Target, an acylphosphatase from Eubacteriales: MSKQIFTVRAHVIISGKVQDVYYRAKAREQALTLKLSGWIKNMPDGRVEGIFEGGREGVDKMIDWCRQGPARAVVTGLEIKWEEPLGDFSGFMISPTRA

Starting antibody Fv: VH: EVQLVQSGAEVKKPGSSVKVSCKASGGIFEYYIFSWVRQAPGQGLEWMGGILLLLETTNYAQKFQGRVTITADESTSTAYMELSSLRSEDTAVYYCARRRITATRLSESWGQGTLVTVSS VL: NFMLTQPHSVSESPGKTVTISCTRSSGSITSNFMYWYQQRPGSAPTTVIYRTDRRASGVPDRFSGSIDSSSNSASLTISGLKTEDEADYYCQSRGDSVISRVFGGGTKLTVL

Backbone model:
């Protein structure tokens, strides 16, 4: 069976107290454990944006994790847009953000 | 509808350098993977490297490591590829291409190509 | 790193079906999505197939893409072959680095 037929991609925007709380670092740990590729970044407006690509079960679990976040986070909203998986990335990356 | 416009053809001497530009119109520049791909006369496509500003990531093909530098200027929406220590074997058409990383469907375009001729 | 190997050339008559192969040297063909590009003389490449088996916008449905795990290869199939299909075709997948790309050597399709 081809793994490609079951690959999905979620593009998410996460709102709340989600920056400066280790959200991106913990999200990367989760994504790698779930064998997902993609990236996560802080947005200038205080939100977090990410792409999760992989098996449907893994992406669903990642989204569930994002609703909670790490202990110091307070997640108040999660926007999900399902996109065509394009296979752009090897591994899961944190987009650097500078003050 | 996205256009990539590359700088014009160049004739270079061996040992010199060339810097090819690729100006993009439309879209948020940092959300695109820019790739540089060259094609020598009668030959296939050869990936040289790429840049994605969102991730501050630049990758080079091993063959060109040490001779190629890929940069981007977000303020002018322009990607650059510089190849140094030119040899006659570097005579080729140099293409830039970009692919949007947040599209609901494939969004990829190629520039028109820049002919670089290396001759004495 | 891996290589993608294509036949140097293929030819077939108008109206017939041609298949262009793309064999991956190491690692599974299913690990990365396959892209196919068409390049006509004097022009930049254009995407024909993305995500292994999806046609890019405007590409006729006589173009199709597939993979075969047992031969570790991808295929571009063109049915109802037309003279305008005469071009060079390249397979491409993501490489081992974050944003790297690996191209096959290219296949010249001649329509006779």
């Amino acid at each position: 069976m081809s793994k490609q037929i079951f690959t999905v991609r979620a593009h998410v925007i996460i709102s709340g107290k989600v920056q400066d709380v280790y959200y991106r670092a913990k999200a990367r740990e989760q994504a790698l454990t779930l064998k997902l590729s993609g990236w996560i970044k802080n947005m200038p407006d205080g939100r977090v944006e990410g792409i999760f690509e992989g098996g449907r079960e893994g992406v669903d679990k990642m989204i569930d994790w994002c609703r909670q976040g790490p202990a110091r986070a307070v997640v108040t909203g999660l926007e999900i847009k399902w996109e065509e998986p394009l296979g752009d990335f090897s591994g899961f990356m944190i987009s650097p953000t500078r003050a | 509808e996205v256009q990539l416009v590359q700088s014009g053809a160049e004739v270079k001497k061996p040992g010199s350098s060339v810097k090819v530009s690729c100006k993009a119109s439309g879209g948020i520049f940092e959300y695109y993977i820019f790739s540089w791909v060259r094609q020598a006369p009668g030959q296939g496509l050869e990936w040289m490297g790429g840049i994605l500003l969102l991730l501050e990531t630049t990758n080079y093909a091993q063959k060109f490591q040490g001779r190629v530098t890929i940069t981007a200027d977000e303020s002018t929406s322009t990607a650059y590829m510089e190849l140094s220590s030119l040899r006659s074997e570097d005579t080729a058409v140099y293409y830039c291409a970009r692919r949007r990383i947040t599209a609901t469907r494939l969004s990829e375009s190629w520039g028109q190509g820049t002919l670089v001729t290396v001759s004495s | 790193n891996f290589m993608l190997t294509q036949p140097h050339s293929v030819s077939e008559s108008p109206g017939k079906t041609v298949t262009i192969s793309c064999t991956r040297s190491s690692g599974s063909i299913t690990s990365n999505f396959m892209y196919w590009y068409q390049q006509r003389p004097g022009s930049a490449p254009t995407t024909v197939i993305y995500r292994t088996d999806r046609r890019a916008s405007g590409v006729p449905d006589r173009f199709s893409g597939s993979i075969d795990s047992s031969s570790n290869s991808a295929s571009l199939t063109i049915s109802g072959l037309k003279t305008e299909d005469e071009a060079d075709y390249y397979c491409q997948s993501r490489g081992d680095s974050v944003i790297s790309r690996v191209f096959g050597g290219g296949t010249k399709l001649t329509v006779l």

The heavy chain covered the target's strands around W39, K41 and E49 and reached loop residues D88 and F89. The light chain lay along the target's loop from E84 to S90 and also met Q4 and T7. Antibody residues are labelled heavy or light, and all others are the target's. Numbering is sequential along each chain.

All structures and changes in binding were computed, not measured. Each mutant was built on the best design so far, called the template, and compared with it.

## Light R51→V

Light R51, in CDR-L2, rested against target P85. With valine there, predicted affinity rose sharply. Light V51 packed against L86, light R54 gained a salt bridge to E84, and heavy Y31 reached W39, although heavy L52 left F89. A compact nonpolar side chain probably suited this proline and leucine patch better than a long charged one. The mutant became the template.

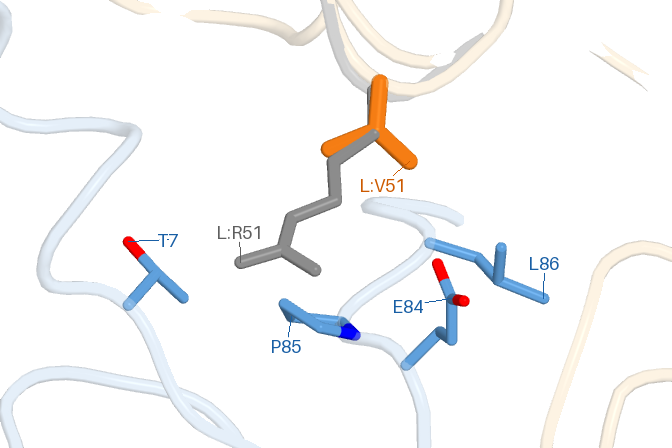
Light R51→V beside target E84, P85 and L86, with the old side chain gray, the new one orange and target residues blue. Each close-up shows one of several predicted models, with close polar atoms joined by dashes; a bond that most other predictions lack is treated as absent in the text.

## Light F33→Q/R54→H

Light F33, in CDR-L1, lay across target Q4, T7 and P85 to G87, while light R54 paired with E84. The mutant was a poorer predicted binder. Glutamine hydrogen-bonded to Q4 but gave up T7 and P85, and histidine only grazed E84. A new salt bridge from light R101 to D88 apparently could not offset the losses.

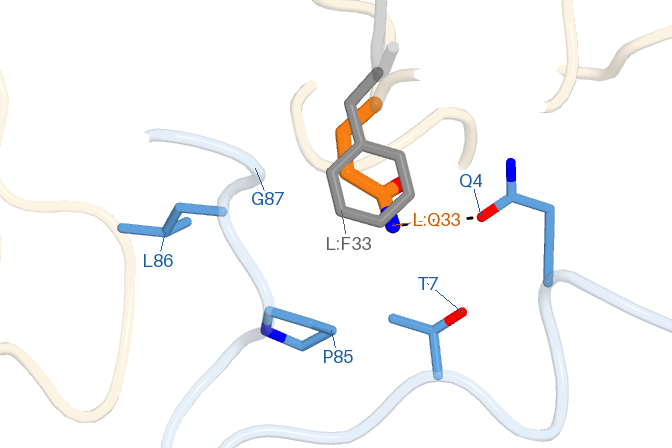
Light F33→Q with target Q4, T7 and P85 to G87.

## Heavy L53→E/T102→G

Heavy L53, in CDR-H2, brushed target R98, and heavy T102, in CDR-H3, sat against H11 and W39. This pair came out far behind in the prediction, with no reliable bound structure. Glycine may have removed packing and loosened the loop, but its effect could not be separated from the glutamate's.

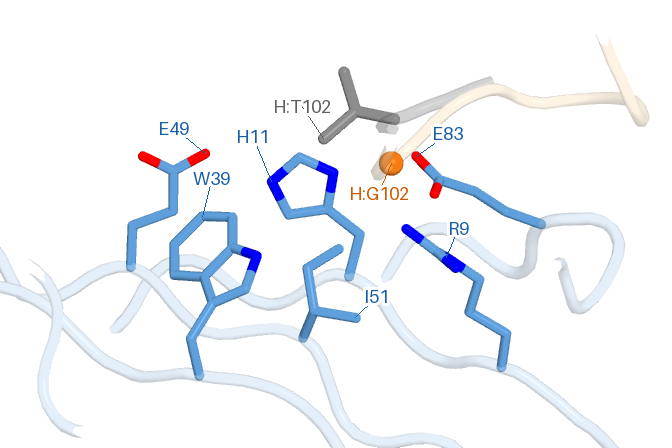
Heavy T102→G near target H11, W39 and I51.

## Heavy R105→K/light I99→L

Both CDR3 residues were at the fringe, heavy R105 near target E84 and light I99 near D88. Together the edits were predicted to improve binding, and both entered the template. Lysine stayed marginal, and leucine had no stable contact. Elsewhere, heavy L52 regained F89, and light T30 traded its backbone bond to Q4 for packing on S2. These shifts did not clearly explain the gain.

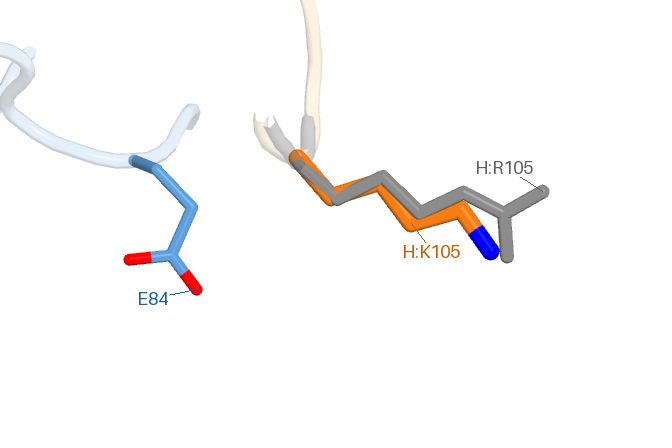
Heavy R105→K beside target E84.

## Heavy R99→S

Heavy R99, in CDR-H3, formed a salt bridge with target D88. Predicted affinity fell steeply with serine, and the complex could not be modelled with confidence. Short and neutral, serine probably left the aspartate without its charged partner.

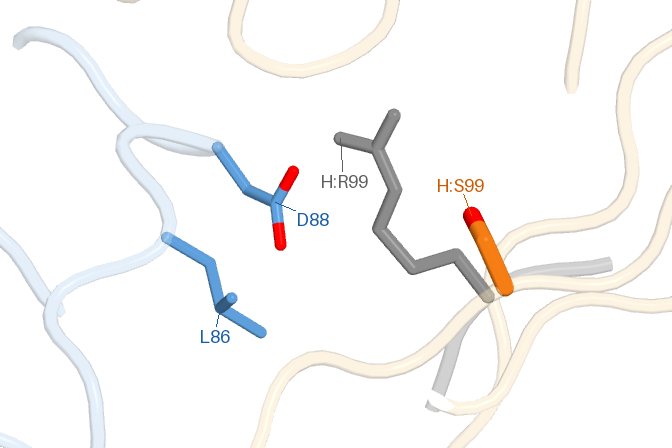
Heavy R99→S overlaid on the template's pose, near target L86 and D88.

## Light R94→N/V98→T

In CDR-L3, light R94 hydrogen-bonded to the backbone of target G87 and lay along D88, F89 and S90, while light V98 skimmed M93. The result was a much poorer predicted binder. Asparagine kept the G87 bond without the packing, threonine bonded to the S90 backbone, and several heavy-chain contacts disappeared. Losing arginine's long contact surface was a plausible cause.

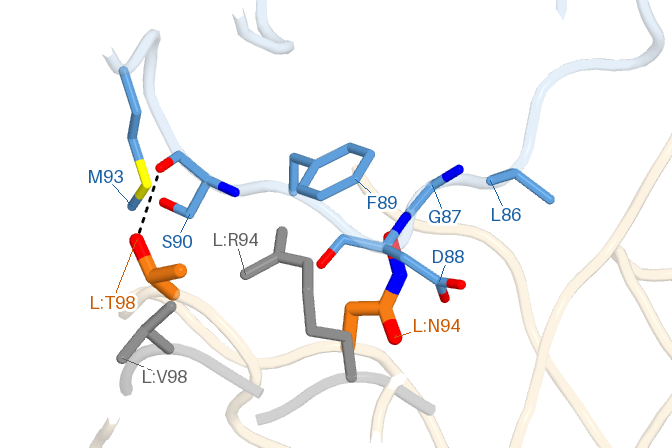
Light R94→N/V98→T along target G87 to S90 and M93.

## Heavy E30→Y/E56→Y

Heavy E30, in CDR-H1, made salt bridges with target K41 and R98, and heavy E56, in CDR-H2, leaned on P96. The tyrosines were predicted to impair binding severely. Heavy Y56 packed against P96 and R98, but heavy Y30 hardly reached K41, which also lost its bond to heavy Y31. This basic patch seemed to prefer an acidic partner.

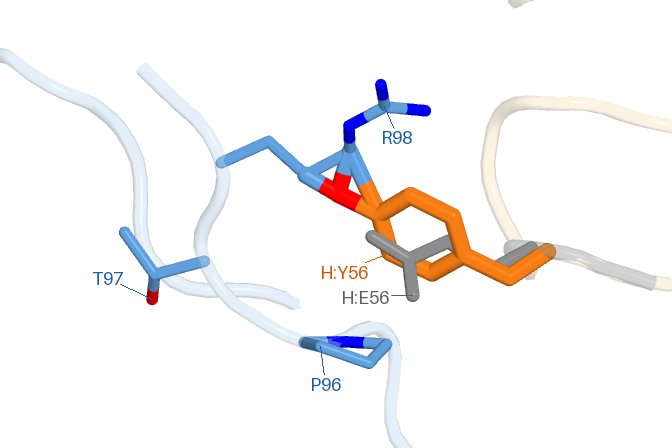
Heavy E56→Y beside target P96, T97 and R98.

## Heavy R99→K/R100→D

Heavy R99 paired with target D88, while its neighbour heavy R100 only brushed L86. The mutant fell far behind in the prediction. Lysine preserved the salt bridge and aspartate made no lasting contact, but heavy Y31, T102 and A103 each lost an interaction. Keeping the salt bridge was therefore not enough. Either lysine's different geometry or the adjacent charge reversal may have disturbed CDR-H3.

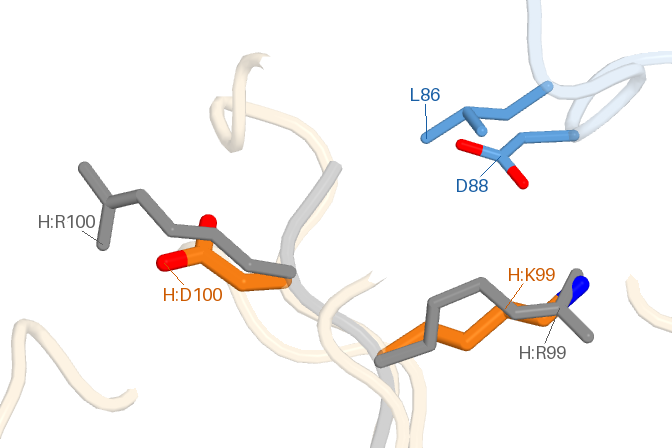
Heavy R99→K/R100→D near target L86 and D88.

## Heavy L52→P/L54→Q

In CDR-H2, heavy L52 touched target F89, while heavy L54 covered W39, K41 and S95, bonding to S95 through its own backbone. Predicted affinity dropped greatly, and no dependable pose emerged. Proline could have distorted the loop, and polar glutamine may have fitted poorly against the tryptophan.

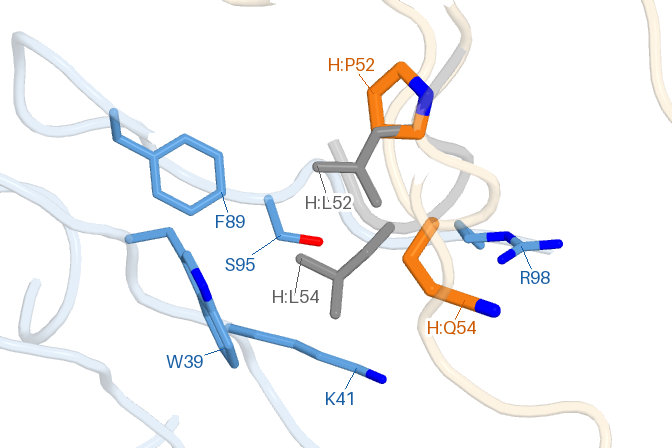
Heavy L52→P/L54→Q overlaid on the template's pose, with target W39, K41, F89 and S95.

## Heavy I101→R/light T30→L

Heavy I101, in CDR-H3, nestled against target W39 and F89, its backbone bonded to R9. Light T30, in CDR-L1, touched S2. This mutant was a far poorer predicted binder, and its placement was uncertain. Forcing a charge into the aromatic patch was the likelier problem, though neither edit was tried alone.

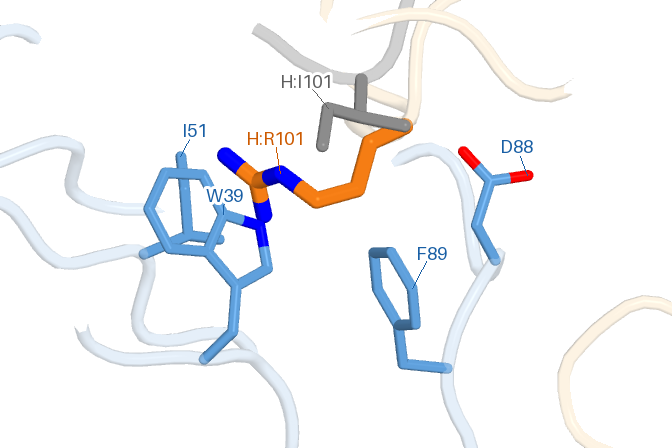
Heavy I101→R overlaid on the template's pose, near target W39, I51, D88 and F89.

## Heavy E56→D

Heavy E56 lay against target P96. Shortening it left predicted affinity about the same, and the template was retained. Aspartate kept both the contact and the charge, suggesting that exact length mattered little here.

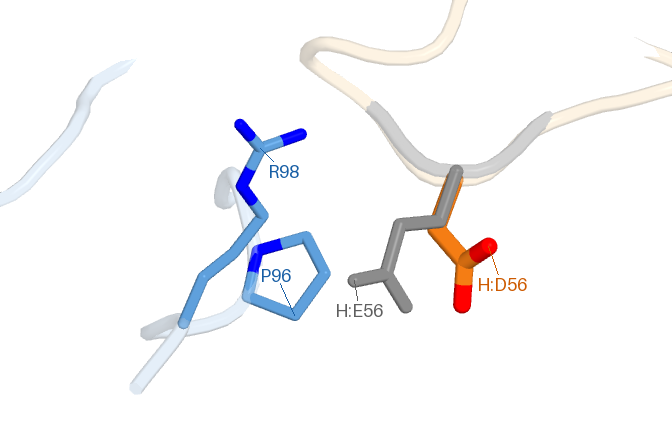
Heavy E56→D beside target P96 and R98.

## Heavy T104→N/light R94→Q

Heavy T104, in CDR-H3, lightly met target K81 to E84, and light R94 ran along G87 to S90. The edits were predicted to impair binding greatly, leaving no trustworthy pose. As with asparagine earlier, a shorter neutral amide may have failed to replace the arginine, although both mutants carried a second edit.

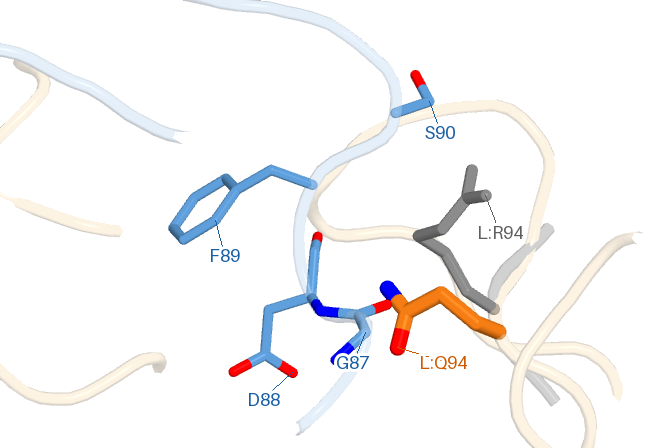
Light R94→Q overlaid on the template's pose, along target G87 to S90.

## Heavy Y31→W

Heavy Y31, in CDR-H1, hydrogen-bonded to target K41 and E49 and packed against the latter. Tryptophan came out far behind in the prediction. It found no stable contact, and neighbouring heavy E30 lost its salt bridges. The larger ring, lacking tyrosine's hydroxyl, probably disrupted this polar network.

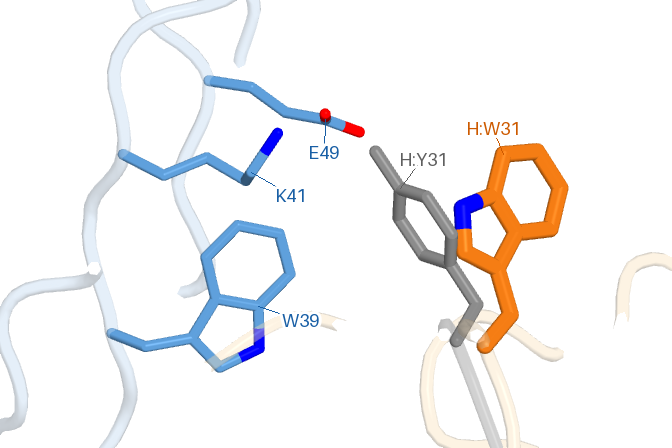
Heavy Y31→W with target W39, K41 and E49.

## Light F33→H

Light F33 spanned target Q4, T7 and P85 to G87. Predicted affinity fell with histidine. The new ring hydrogen-bonded to the P85 backbone but lost the broad packing, suggesting that nonpolar coverage was worth more here than a polar bond.

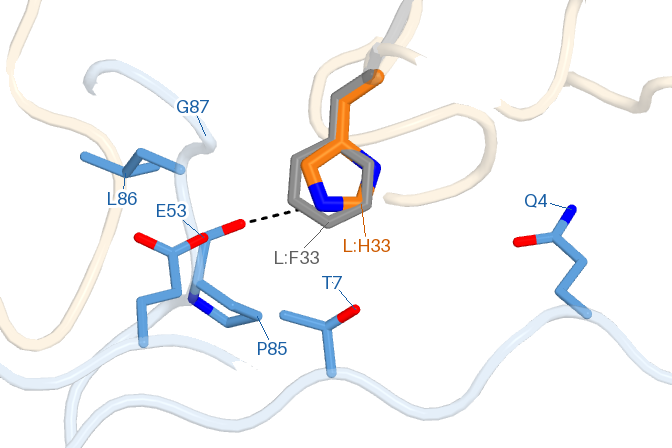
Light F33→H among target Q4, T7 and P85 to G87.

## Light N32→V/F33→L

The backbone of light N32 bonded to target Q4, beside the patch covered by light F33. Changing both gave a much poorer predicted binder. Valine had no persistent contact, leucine held T7, P85 and L86 but not Q4 or G87, and light T52 also lost its bond to Q4. Nonpolar character alone seemed insufficient, though either edit could have been responsible.

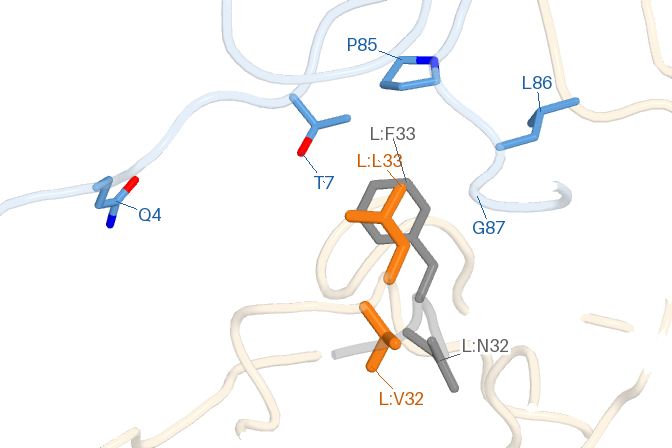
Light N32→V/F33→L near target Q4, T7 and P85 to G87.

## Heavy E56→W/T102→W

Heavy E56 touched target P96, and heavy T102 fitted against H11, W39 and I51. Predicted affinity plunged, and the model settled on no clear pose. Tryptophan may have been too large for the threonine's niche. Together with the earlier glycine mutant, this hinted at a preference for modest size at heavy 102.

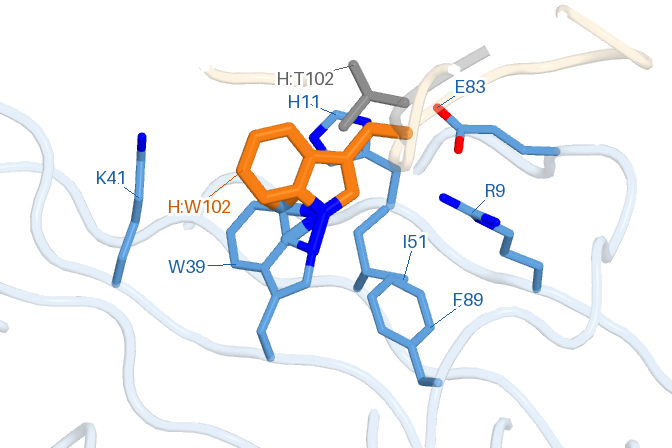
Heavy T102→W among target H11, W39, I51 and F89.

## Heavy L55→V/light V98→T

Heavy L55, in CDR-H2, contacted target W39, F89, M93 and S95, while light V98 scarcely reached M93. The mutant came out ahead in the prediction and became the template. Heavy V55 kept all but F89. Light T98 packed against F89 and M93 and hydrogen-bonded to the side chain and backbone of S90. Light L99 gained a backbone bond to D88, while light R94 left F89.

The closer fit of CDR-L3 may explain the gain. However, light V98→T had also appeared in a much poorer predicted binder alongside light R94→N, so it could not be credited alone.

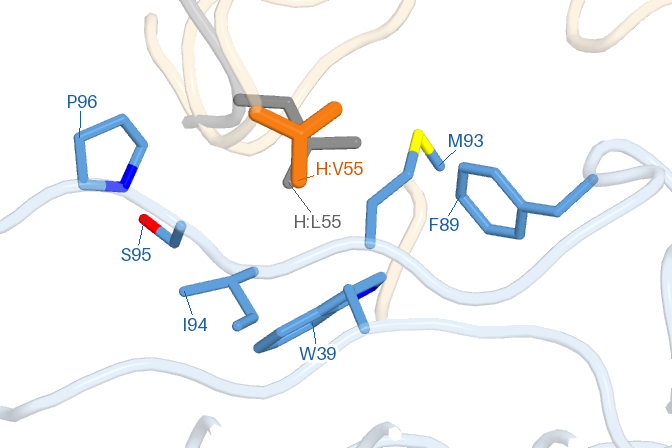
Heavy L55→V with target W39, F89, M93 and S95.

## The resulting design

Best design overall: VH: EVQLVQSGAEVKKPGSSVKVSCKASGGIFEYYIFSWVRQAPGQGLEWMGGILLLVETTNYAQKFQGRVTITADESTSTAYMELSSLRSEDTAVYYCARRRITATKLSESWGQGTLVTVSS VL: NFMLTQPHSVSESPGKTVTISCTRSSGSITSNFMYWYQQRPGSAPTTVIYVTDRRASGVPDRFSGSIDSSSNSASLTISGLKTEDEADYYCQSRGDSTLSRVFGGGTKLTVL

It carried heavy L55→V/R105→K and light R51→V/V98→T/I99→L. It was a far better predicted binder than the start, with a confidently modelled interface.

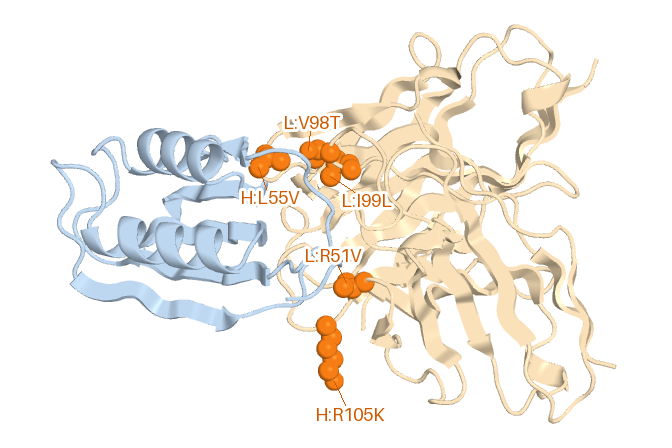
The final complex, with the target pale blue, the antibody pale orange and side chains that differ from the start as orange spheres.

On the heavy chain, the predictions favored aliphatic side chains at 52, 54, 55 and 101 over target W39 and F89, with a modest threonine at 102. Matching polar partners surrounded that core: heavy R99 for D88, heavy E30 for K41 and R98, and heavy Y31 for E49.

On the light chain, they favored a compact valine at 51 against target L86 and phenylalanine at 33 across T7, P85 and G87. Light R54 balanced E84, while light R94 and T98 held the stretch from G87 to S90. Single edits supported the choices at heavy 31 and 99 and light 33 and 51, whereas the rest were inferred from contacts and paired edits.

The predictions argued against breaking the salt bridges, putting charge or great bulk against the target's aromatic patch, and trading broad packing for an isolated hydrogen bond.